A lone tryptophan, set in a strand between a histidine and a glutamate, is the most distinctive residue at this site on the target, an HMA domain-containing protein from Cytophagales.

Target sequence: MDKQIKFKTNVKCGACVAGITPAMDNLKAKHWEVDLTSPDRILTVQGEIKPEEIKAALDRSGYKGESI

The starting binder is an antibody Fv: VH: EVQLVESGGGLVKPGGSLKLSCAASGFTFSNYHMSWVRQTPEKRLEWVATINQDGSFAYYPDSVKGRFTISRDNAKNSLYLQMSSLRSEDTAMYYCARELFYKKRYRFIDYWGQGTSVTVSS VL: EIVLTQSPALMAASPGEKVTITCSVSLSDGYAVLFWYQQKSETSPKPWIYGTSNLASGVPVRFSGSGSGTSYSLTISSMEAEDAATYYCQQASDAPQTFGGGTKLEIK

Modelled complex:
Amino acid sequence: MDKQIKFKTNVKCGACVAGITPAMDNLKAKHWEVDLTSPDRILTVQGEIKPEEIKAALDRSGYKGESI
Amino acid sequence: EVQLVESGGGLVKPGGSLKLSCAASGFTFSNYHMSWVRQTPEKRLEWVATINQDGSFAYYPDSVKGRFTISRDNAKNSLYLQMSSLRSEDTAMYYCARELFYKKRYRFIDYWGQGTSVTVSS
Amino acid sequence: EIVLTQSPALMAASPGEKVTITCSVSLSDGYAVLFWYQQKSETSPKPWIYGTSNLASGVPVRFSGSGSGTSYSLTISSMEAEDAATYYCQQASDAPQTFGGGTKLEIK
């Protein structure tokens, strides 16, 4: 089972997910998604990615996240 | 190949409790969001609960929040729905569902189980 | 909360007829997509169309999906008896996830 890292985010909509996609794809994670139907817009990342890299990717895209 | 088999449905009185189970096989269970969706006697589909891959987060609509608890045991490839304070409007066929994300953001059901029937009646 | 309105609620079609089922979405962010499920009597629903226009595995090519904004449709280019079923649309653009009320399609 690959390690999964989760963030609460302020990503609110489909356009917001499009906005973070370039930075998230550059992480080269095995998989990632944002659940737009979750109350906290949970971002899940699978792969050998450090939480600090994920937070930086969100910050560069103009969004905020808190590791959980 | 992929199988989702629900059990635990039955007849229960208003205010009662019931625990549904779903046995999953044919895929790596811990890689997927899982959900419960119910179909009322009027054939309406209603989302009931979703749980993420490791069970750290669960989400519910207001109609069941506080009464229902979704859980999973990834070691047993099993999904559960604990229902309490049951009402007549909870009468439905309950489906276990496997979920995927379209374009990293739109959660949808890519496999439905067989369903287990719950009847809440005096 | 996003409301999905399917139309018609009930329809019938003869073999060979073109069938169009619609799903109206109460709100759209311009990026929304819809999902469709087919349910035959006494069986569980099956994924049918995902992401508005992509056919699920095993779905005949006579089916197609289209739409954008607040208006989406499922089309059968030539009705066959096995297509008689109830079709549901679903959105996942905002919490909570919601379904349309269904369109029951019968063969004449």
């Amino acid at each position: 089972m690959d390690k999964q890292i989760k963030f609460k985010t302020n990503v609110k909509c489909g356009a917001c997910v499009a906005g973070i996609t370039p930075a998230m794809d550059n992480l080269k994670a095995k998989h990632w998604e944002v659940d737009l139907t979750s109350p906290d817009r949970i971002l899940t990342v699978q792969g050998e990615i450090k939480p600090e890299e994920i937070k930086a990717a969100l910050d560069r895209s103009g969004y905020k996240g808190e590791s959980i | 190949e992929v199988q989702l088999v629900e059990s635990g449905g039955g007849l229960v009185k208003p205010g009662g409790s019931l625990k549904l189970s779903c046995a999953a096989s044919g895929f790596t269970f811990s890689n997927y969001h899982m959900s419960w969706v119910r179909q009322t006697p009027e054939k309406r589909l209603e989302w009931v609960a979703t749980i993420n891959q490791d069970g750290s987060f669960a989400y519910y609509p207001d109609s069941v929040k506080g009464r229902f608890t979704i859980s999973r045991d990834n070691a047993k490839n099993s999904l559960y729905l604990q229902m309490s304070s049951l009402r007549s409007e909870d009468t439905a066929m309950y489906y276990c569902a496997r979920e995927l994300f379209y374009k990293k953001r739109y959660r949808f059901i890519d496999y439905w189980g067989q369903g287990t029937s719950v009847t809440v009646s005096s | 909360e996003i409301v999905l309105t399917q139309s018609p609620a009930l329809m019938a079609a003869s073999p060979g007829e073109k069938v169009t089922i619609t799903c109206s979405v109460s709100l759209s962010d311009g990026y929304a997509v819809l999902f469709w499920y087919q349910q035959k009597s006494e069986t569980s629903p099956k994924p049918w169309i995902y992401g508005t226009s992509n056919l699920a595995s095993g779905v005949p090519v006579r089916f197609s999906g289209s739409g954008s904004g607040t208006s989406y449709s499922l089309t059968i280019s030539s009705m066959e008896a096995e297509d008689a079923a109830t079709y549901y649309c679903q959105q996942a653009s905002d919490a909570p996830q919601t379904f349309g009320g269904g369109t029951k399609l019968e063969i004449k």

Numbering is sequential along each chain, and binder residues are labelled heavy or light. Every structure and outcome is computed, and none has been confirmed by experiment. Each variant is built on and compared with the baseline, the best design so far.

The heavy S30N variant brings no predicted gain or loss. This CDR-H1 substitution exchanges one small polar side chain for another. Neither the starting design nor the variant can be placed reliably on the target, and the baseline stands.

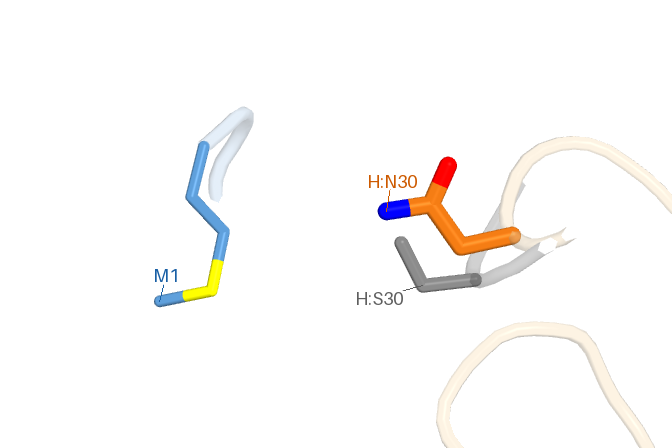
Heavy S30N is shown with target Met1, with the old side chain in gray, the new one in orange and the target in blue. These views use one predicted model apiece and draw its polar contacts as dashes; the discussion ignores those that don't recur across predictions.

The predicted affinity of the heavy N31F and Y59R variant decreases. It adds an aromatic ring to CDR-H1 and replaces one with a positive charge in CDR-H2. With no dependable pose before or after, contacts cannot explain the decline, and neither substitution is kept.

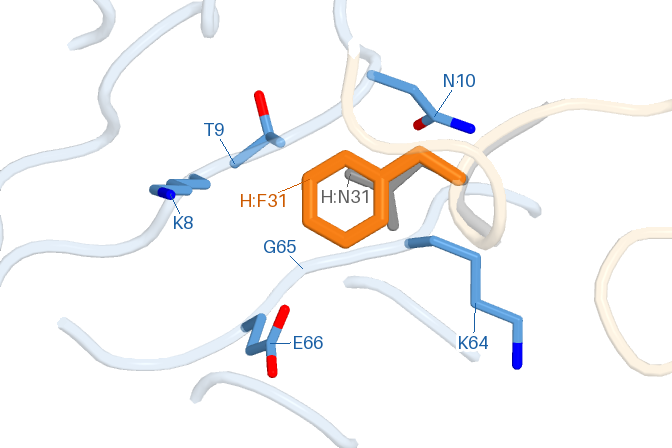
Heavy N31F is shown with target Lys8, Thr9, Asn10, Lys64, Gly65 and Glu66, with the old binder laid onto the new pose.

In predicted binding, the heavy S30F variant is essentially unchanged. A large hydrophobic ring leaves the pose as uncertain as asparagine does, so the baseline keeps its serine.

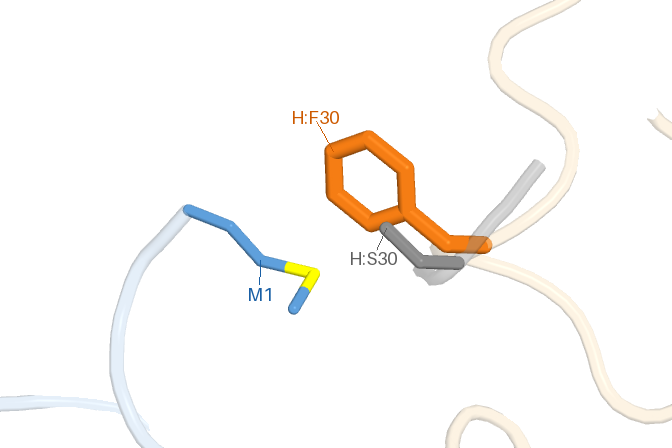
Heavy S30F is shown with target Met1.

Applied to the baseline, heavy Q53R and light Y31D strongly favor predicted binding, and a well-defined pose emerges. In CDR-H2, heavy Arg53 lies against target Gln4, hydrogen-bonds to target His31 and forms a salt bridge with target Glu33. Its long, positively charged side chain appears well suited to these polar strand residues. In CDR-L1, light Asp31 rests against target Gly14, where a short side chain may fit the helix more easily than a ring. Their individual contributions cannot be separated, and both enter the baseline.

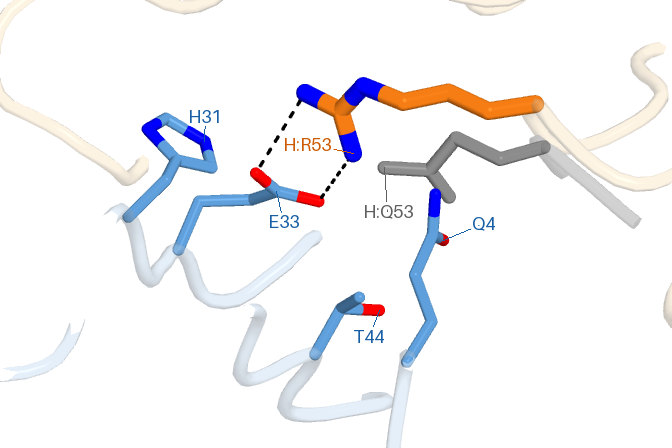
Heavy Q53R is shown with target Gln4, His31, Glu33 and Thr44.

In the presence of heavy F101Y, modelled binding appears greatly diminished. Heavy Phe101 in CDR-H3 lies across target Glu33 and Asp35, whereas the variant has no reliable placement. The added hydroxyl may be awkward to accommodate in this baseline, though no contact establishes that. Phenylalanine stays.

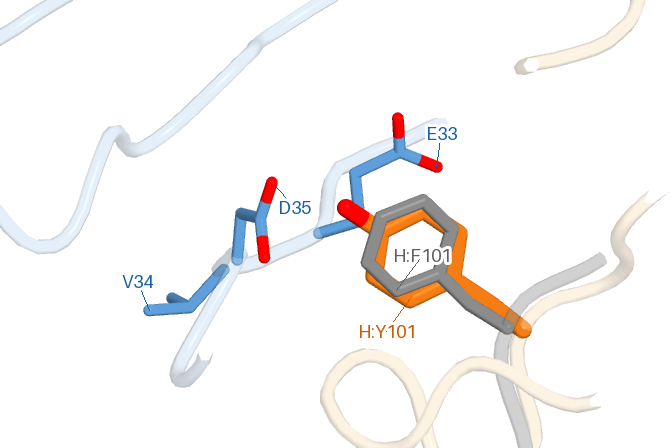
Heavy F101Y is shown with target Glu33, Val34 and Asp35.

Against the target, heavy Y106N makes for a much worse predicted binder. Heavy Tyr106 in CDR-H3 leans on target Leu36, and with asparagine the pose becomes uncertain. A small polar amide probably cannot replace an aromatic surface against leucine, and the substitution is discarded.

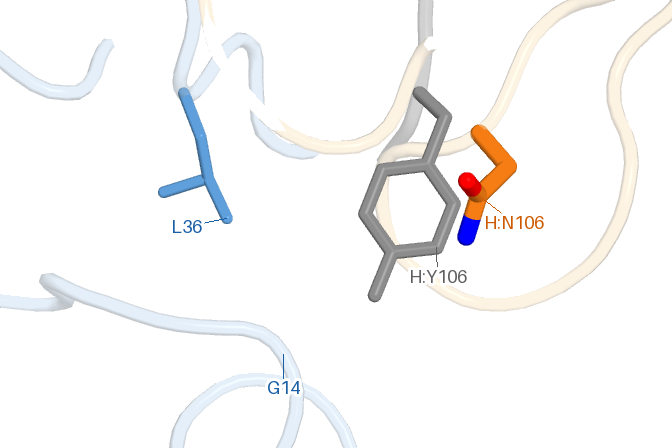
Heavy Y106N is shown with target Gly14 and Leu36.

The light P96Q variant is one to drop, with far weaker predicted binding. Light Pro96 makes no consistent contact with the target, yet replacing it costs the design its defined pose. Contacts do not explain this, although proline's restricted backbone may hold CDR-L3 in a useful shape.

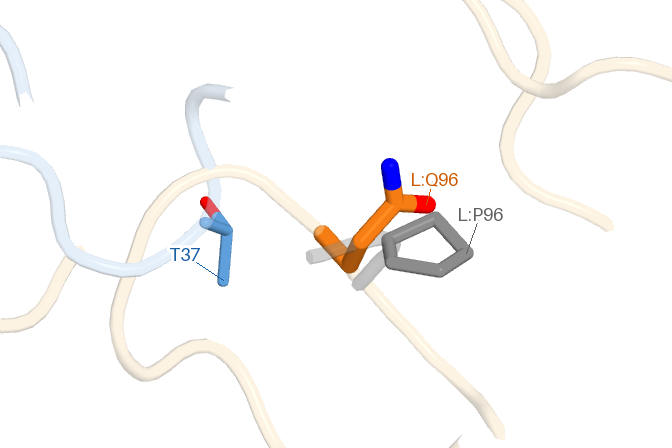
Light P96Q is shown with target Thr37, with the variant laid onto the earlier design's pose.

The computed affinity of the heavy R107H variant falls sharply. Heavy Arg107 in CDR-H3 forms a salt bridge with target Asp35 and a hydrogen bond to target Thr37, while the variant cannot be positioned with confidence. Histidine is shorter and mostly neutral, so it likely lacks the reach and charge for this loop. Arginine is retained.

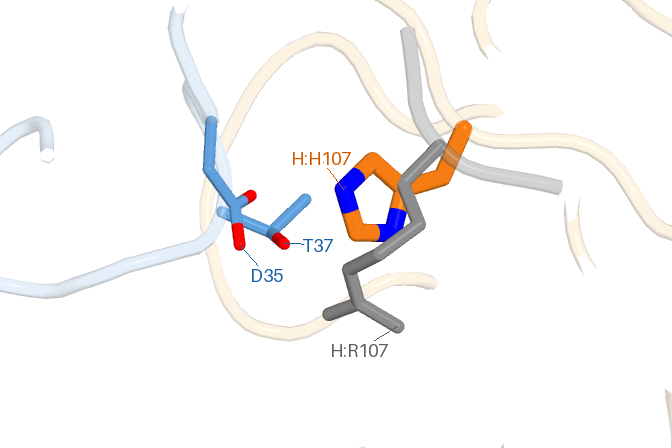
Heavy R107H is shown with target Asp35 and Thr37.

In modelled binding, the variant with heavy K104N and light A95S is improved. Heavy Lys104 in CDR-H3 sits against target Trp32 and Glu33. Asparagine gives up the Glu33 contact but stays against the tryptophan and adds a hydrogen bond to its backbone, while a main-chain hydrogen bond with target Val34 persists. In CDR-L3, light Ser95 keeps alanine's contact with target Thr37 and gains a hydrogen bond to that residue's backbone.

Elsewhere, heavy Ser56 loses its hydrogen bond to target Lys6. The new bonds from short polar side chains plausibly outweigh that loss, although neither substitution is tested alone. Both are carried forward.

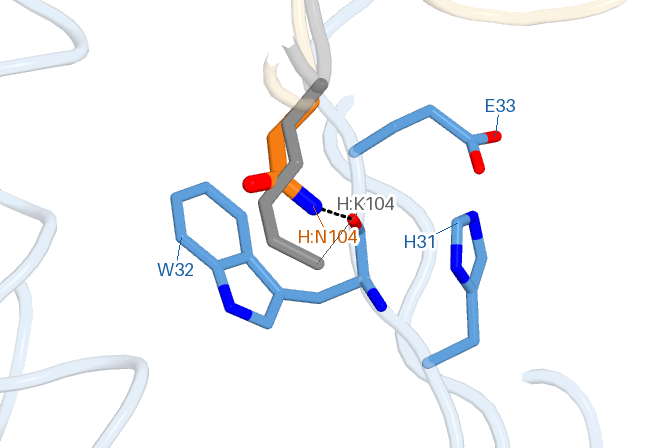
Heavy K104N is shown with target His31, Trp32 and Glu33.

Applied to the baseline, heavy S30L and light S93N strongly disfavor predicted binding. Heavy Ser30 only grazes target Met1 and Gln4, and light Ser93 in CDR-L3 just brushes target Lys12, Leu36 and Thr37. Such marginal contacts do not explain why the variant has no dependable pose. Either substitution or both could be responsible, and both serines stay.

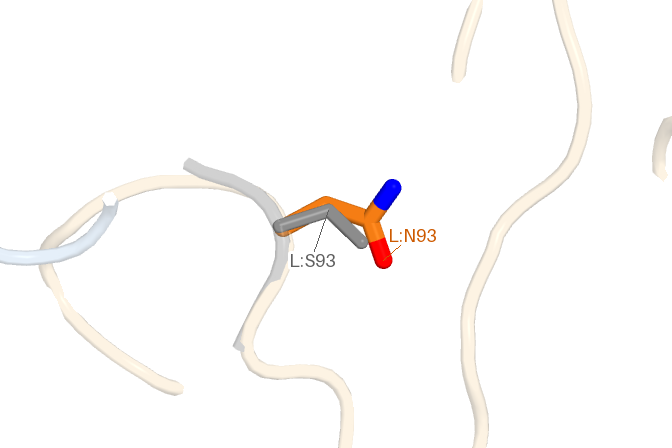
Light S93N is shown with the variant laid onto the earlier design's pose and no target residue close enough to draw.

In the presence of heavy R53K, computed binding appears diminished. Lysine still lies against target Gln4, but the salt bridge with target Glu33 gives way to a hydrogen bond with target Gln46. Positive charge alone thus seems insufficient, and arginine's longer, broader side chain may be what reaches the glutamate. The baseline keeps heavy Arg53.

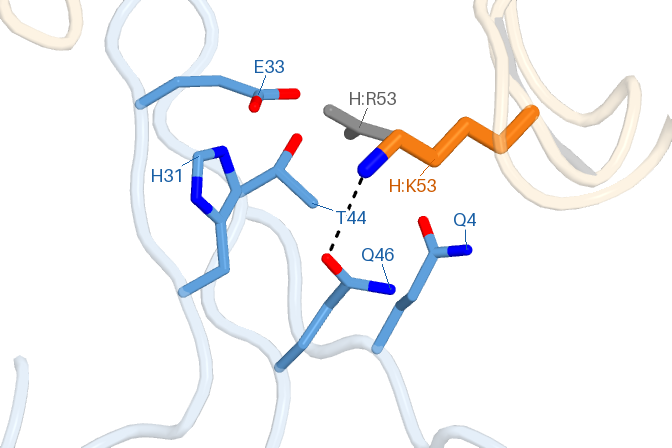
Heavy R53K is shown with target Gln4, His31, Glu33, Thr44 and Gln46.

Against the target, heavy F101Y with heavy R107K makes for a worse predicted binder. This time the pose holds, and heavy Tyr101 lies across target Glu33 and Asp35 as phenylalanine does, so the hydroxyl can fit in some settings. Heavy Lys107 sits against target Asp35 and keeps the salt bridge, but lacks the hydrogen bond to target Thr37. Heavy Tyr106 gains a contact with target Gly14. The decline may reflect the missing bond, the hydroxyl or both, and the pair is discarded.

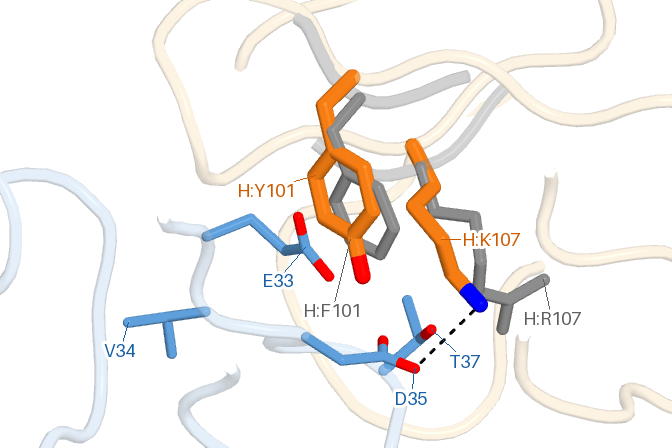
Heavy F101Y and R107K are shown with target Glu33, Val34, Asp35 and Thr37.

The heavy F57I variant is one to keep, with better predicted binding. Heavy Phe57 in CDR-H2 contacts target Lys6 and Ile68, whereas isoleucine contacts target Lys6 and Ile42. In addition, heavy Tyr59 gains a hydrogen bond to target Asp35, and light Ser95 gains a main-chain hydrogen bond with target Leu36. The smaller, branched side chain may fit these strands more closely and let other parts of the interface settle.

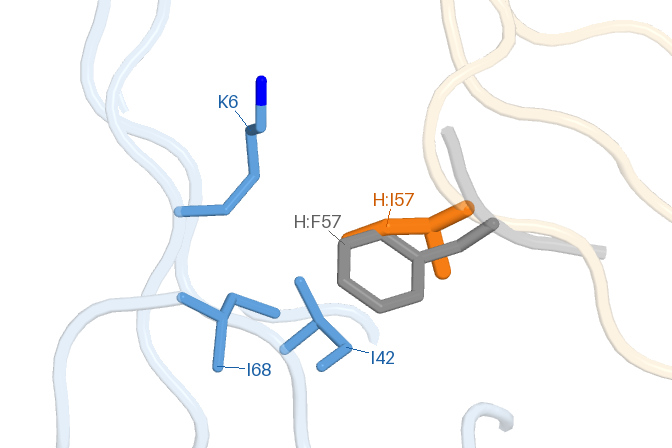
Heavy F57I is shown with target Lys6, Ile42 and Ile68.

The predicted affinity of the heavy E99D variant increases. Neither acid at this CDR-H3 position touches the target consistently, and heavy His33 loses a hydrogen bond to target Glu33, so contacts do not account for the gain. The shorter side chain may act indirectly through loop shape. Heavy Asp99 joins the baseline.

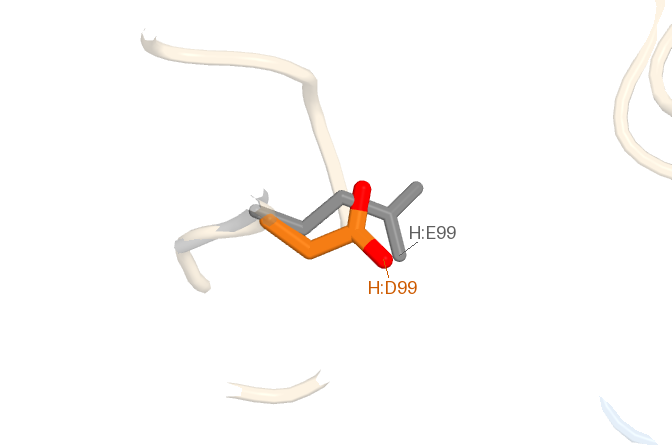
Heavy E99D is shown with no target residue close enough to draw.

In computed binding, the heavy S56K variant is impaired. Heavy Ser56 in CDR-H2 again hydrogen-bonds to target Lys6 in this baseline, whereas lysine finds no lasting partner on the target. The lost bond and repulsion between the lysines are plausible causes, and serine stays.

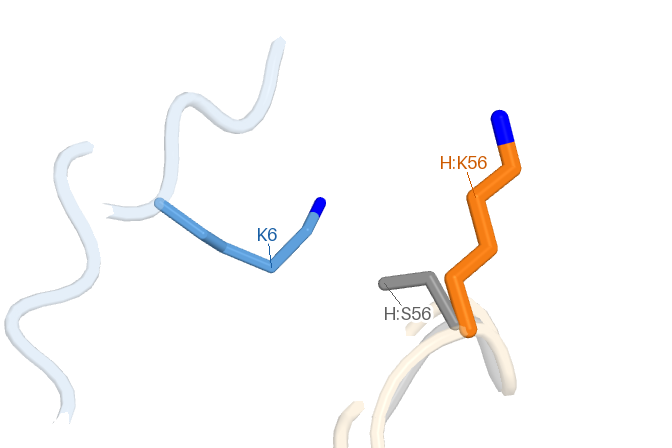
Heavy S56K is shown with target Lys6.

The best design overall carries heavy Q53R, F57I, E99D and K104N with light Y31D and A95S. Its interface is modelled with confidence, and it is predicted to bind far better than the start.

Final sequence: VH: EVQLVESGGGLVKPGGSLKLSCAASGFTFSNYHMSWVRQTPEKRLEWVATINRDGSIAYYPDSVKGRFTISRDNAKNSLYLQMSSLRSEDTAMYYCARDLFYKNRYRFIDYWGQGTSVTVSS VL: EIVLTQSPALMAASPGEKVTITCSVSLSDGDAVLFWYQQKSETSPKPWIYGTSNLASGVPVRFSGSGSGTSYSLTISSMEAEDAATYYCQQASDSPQTFGGGTKLEIK

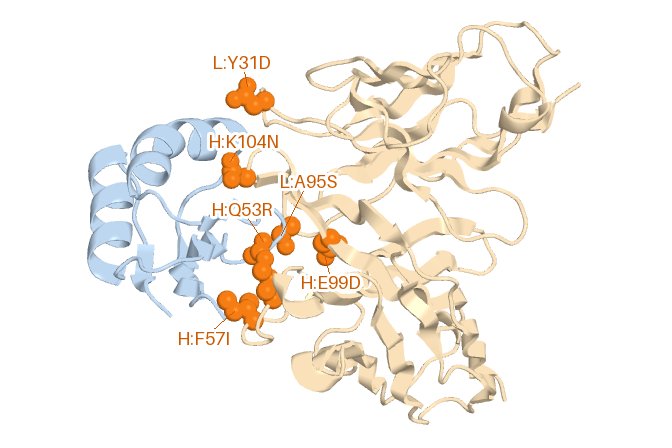
The whole final complex is shown with the target in pale blue, the binder in pale orange and the side chains that differ from the start as orange spheres.

The predictions favor a binder that meets target Glu33 and Asp35 with arginines at heavy 53 and 107 and a phenylalanine at heavy 101. They also favor an aromatic ring at heavy 106 against target Leu36, and a compact hydrophobic side chain at heavy 57 against target Ile42. Short polar side chains at heavy 104 and light 95, favored as a pair, reach the target's backbone, and serine at heavy 56 suits target Lys6. Away from direct contact, aspartate is preferred at heavy 99 and proline at light 96.

Other modelled contacts are not tested individually. Heavy Asp54 and light Asp94 form salt bridges with target Lys6 and Arg41, respectively. Heavy Tyr59 lies along target Ser38 and Pro39, while heavy Arg105, light Asp29 and light Asp31 gather around target Gly14.

The predictions disfavor lysine at heavy 53 or 56, histidine at heavy 107, asparagine at heavy 106 and glutamine at light 96. They also argue against tyrosine at heavy 101, alone or with lysine at heavy 107, and against combining leucine at heavy 30 with asparagine at light 93.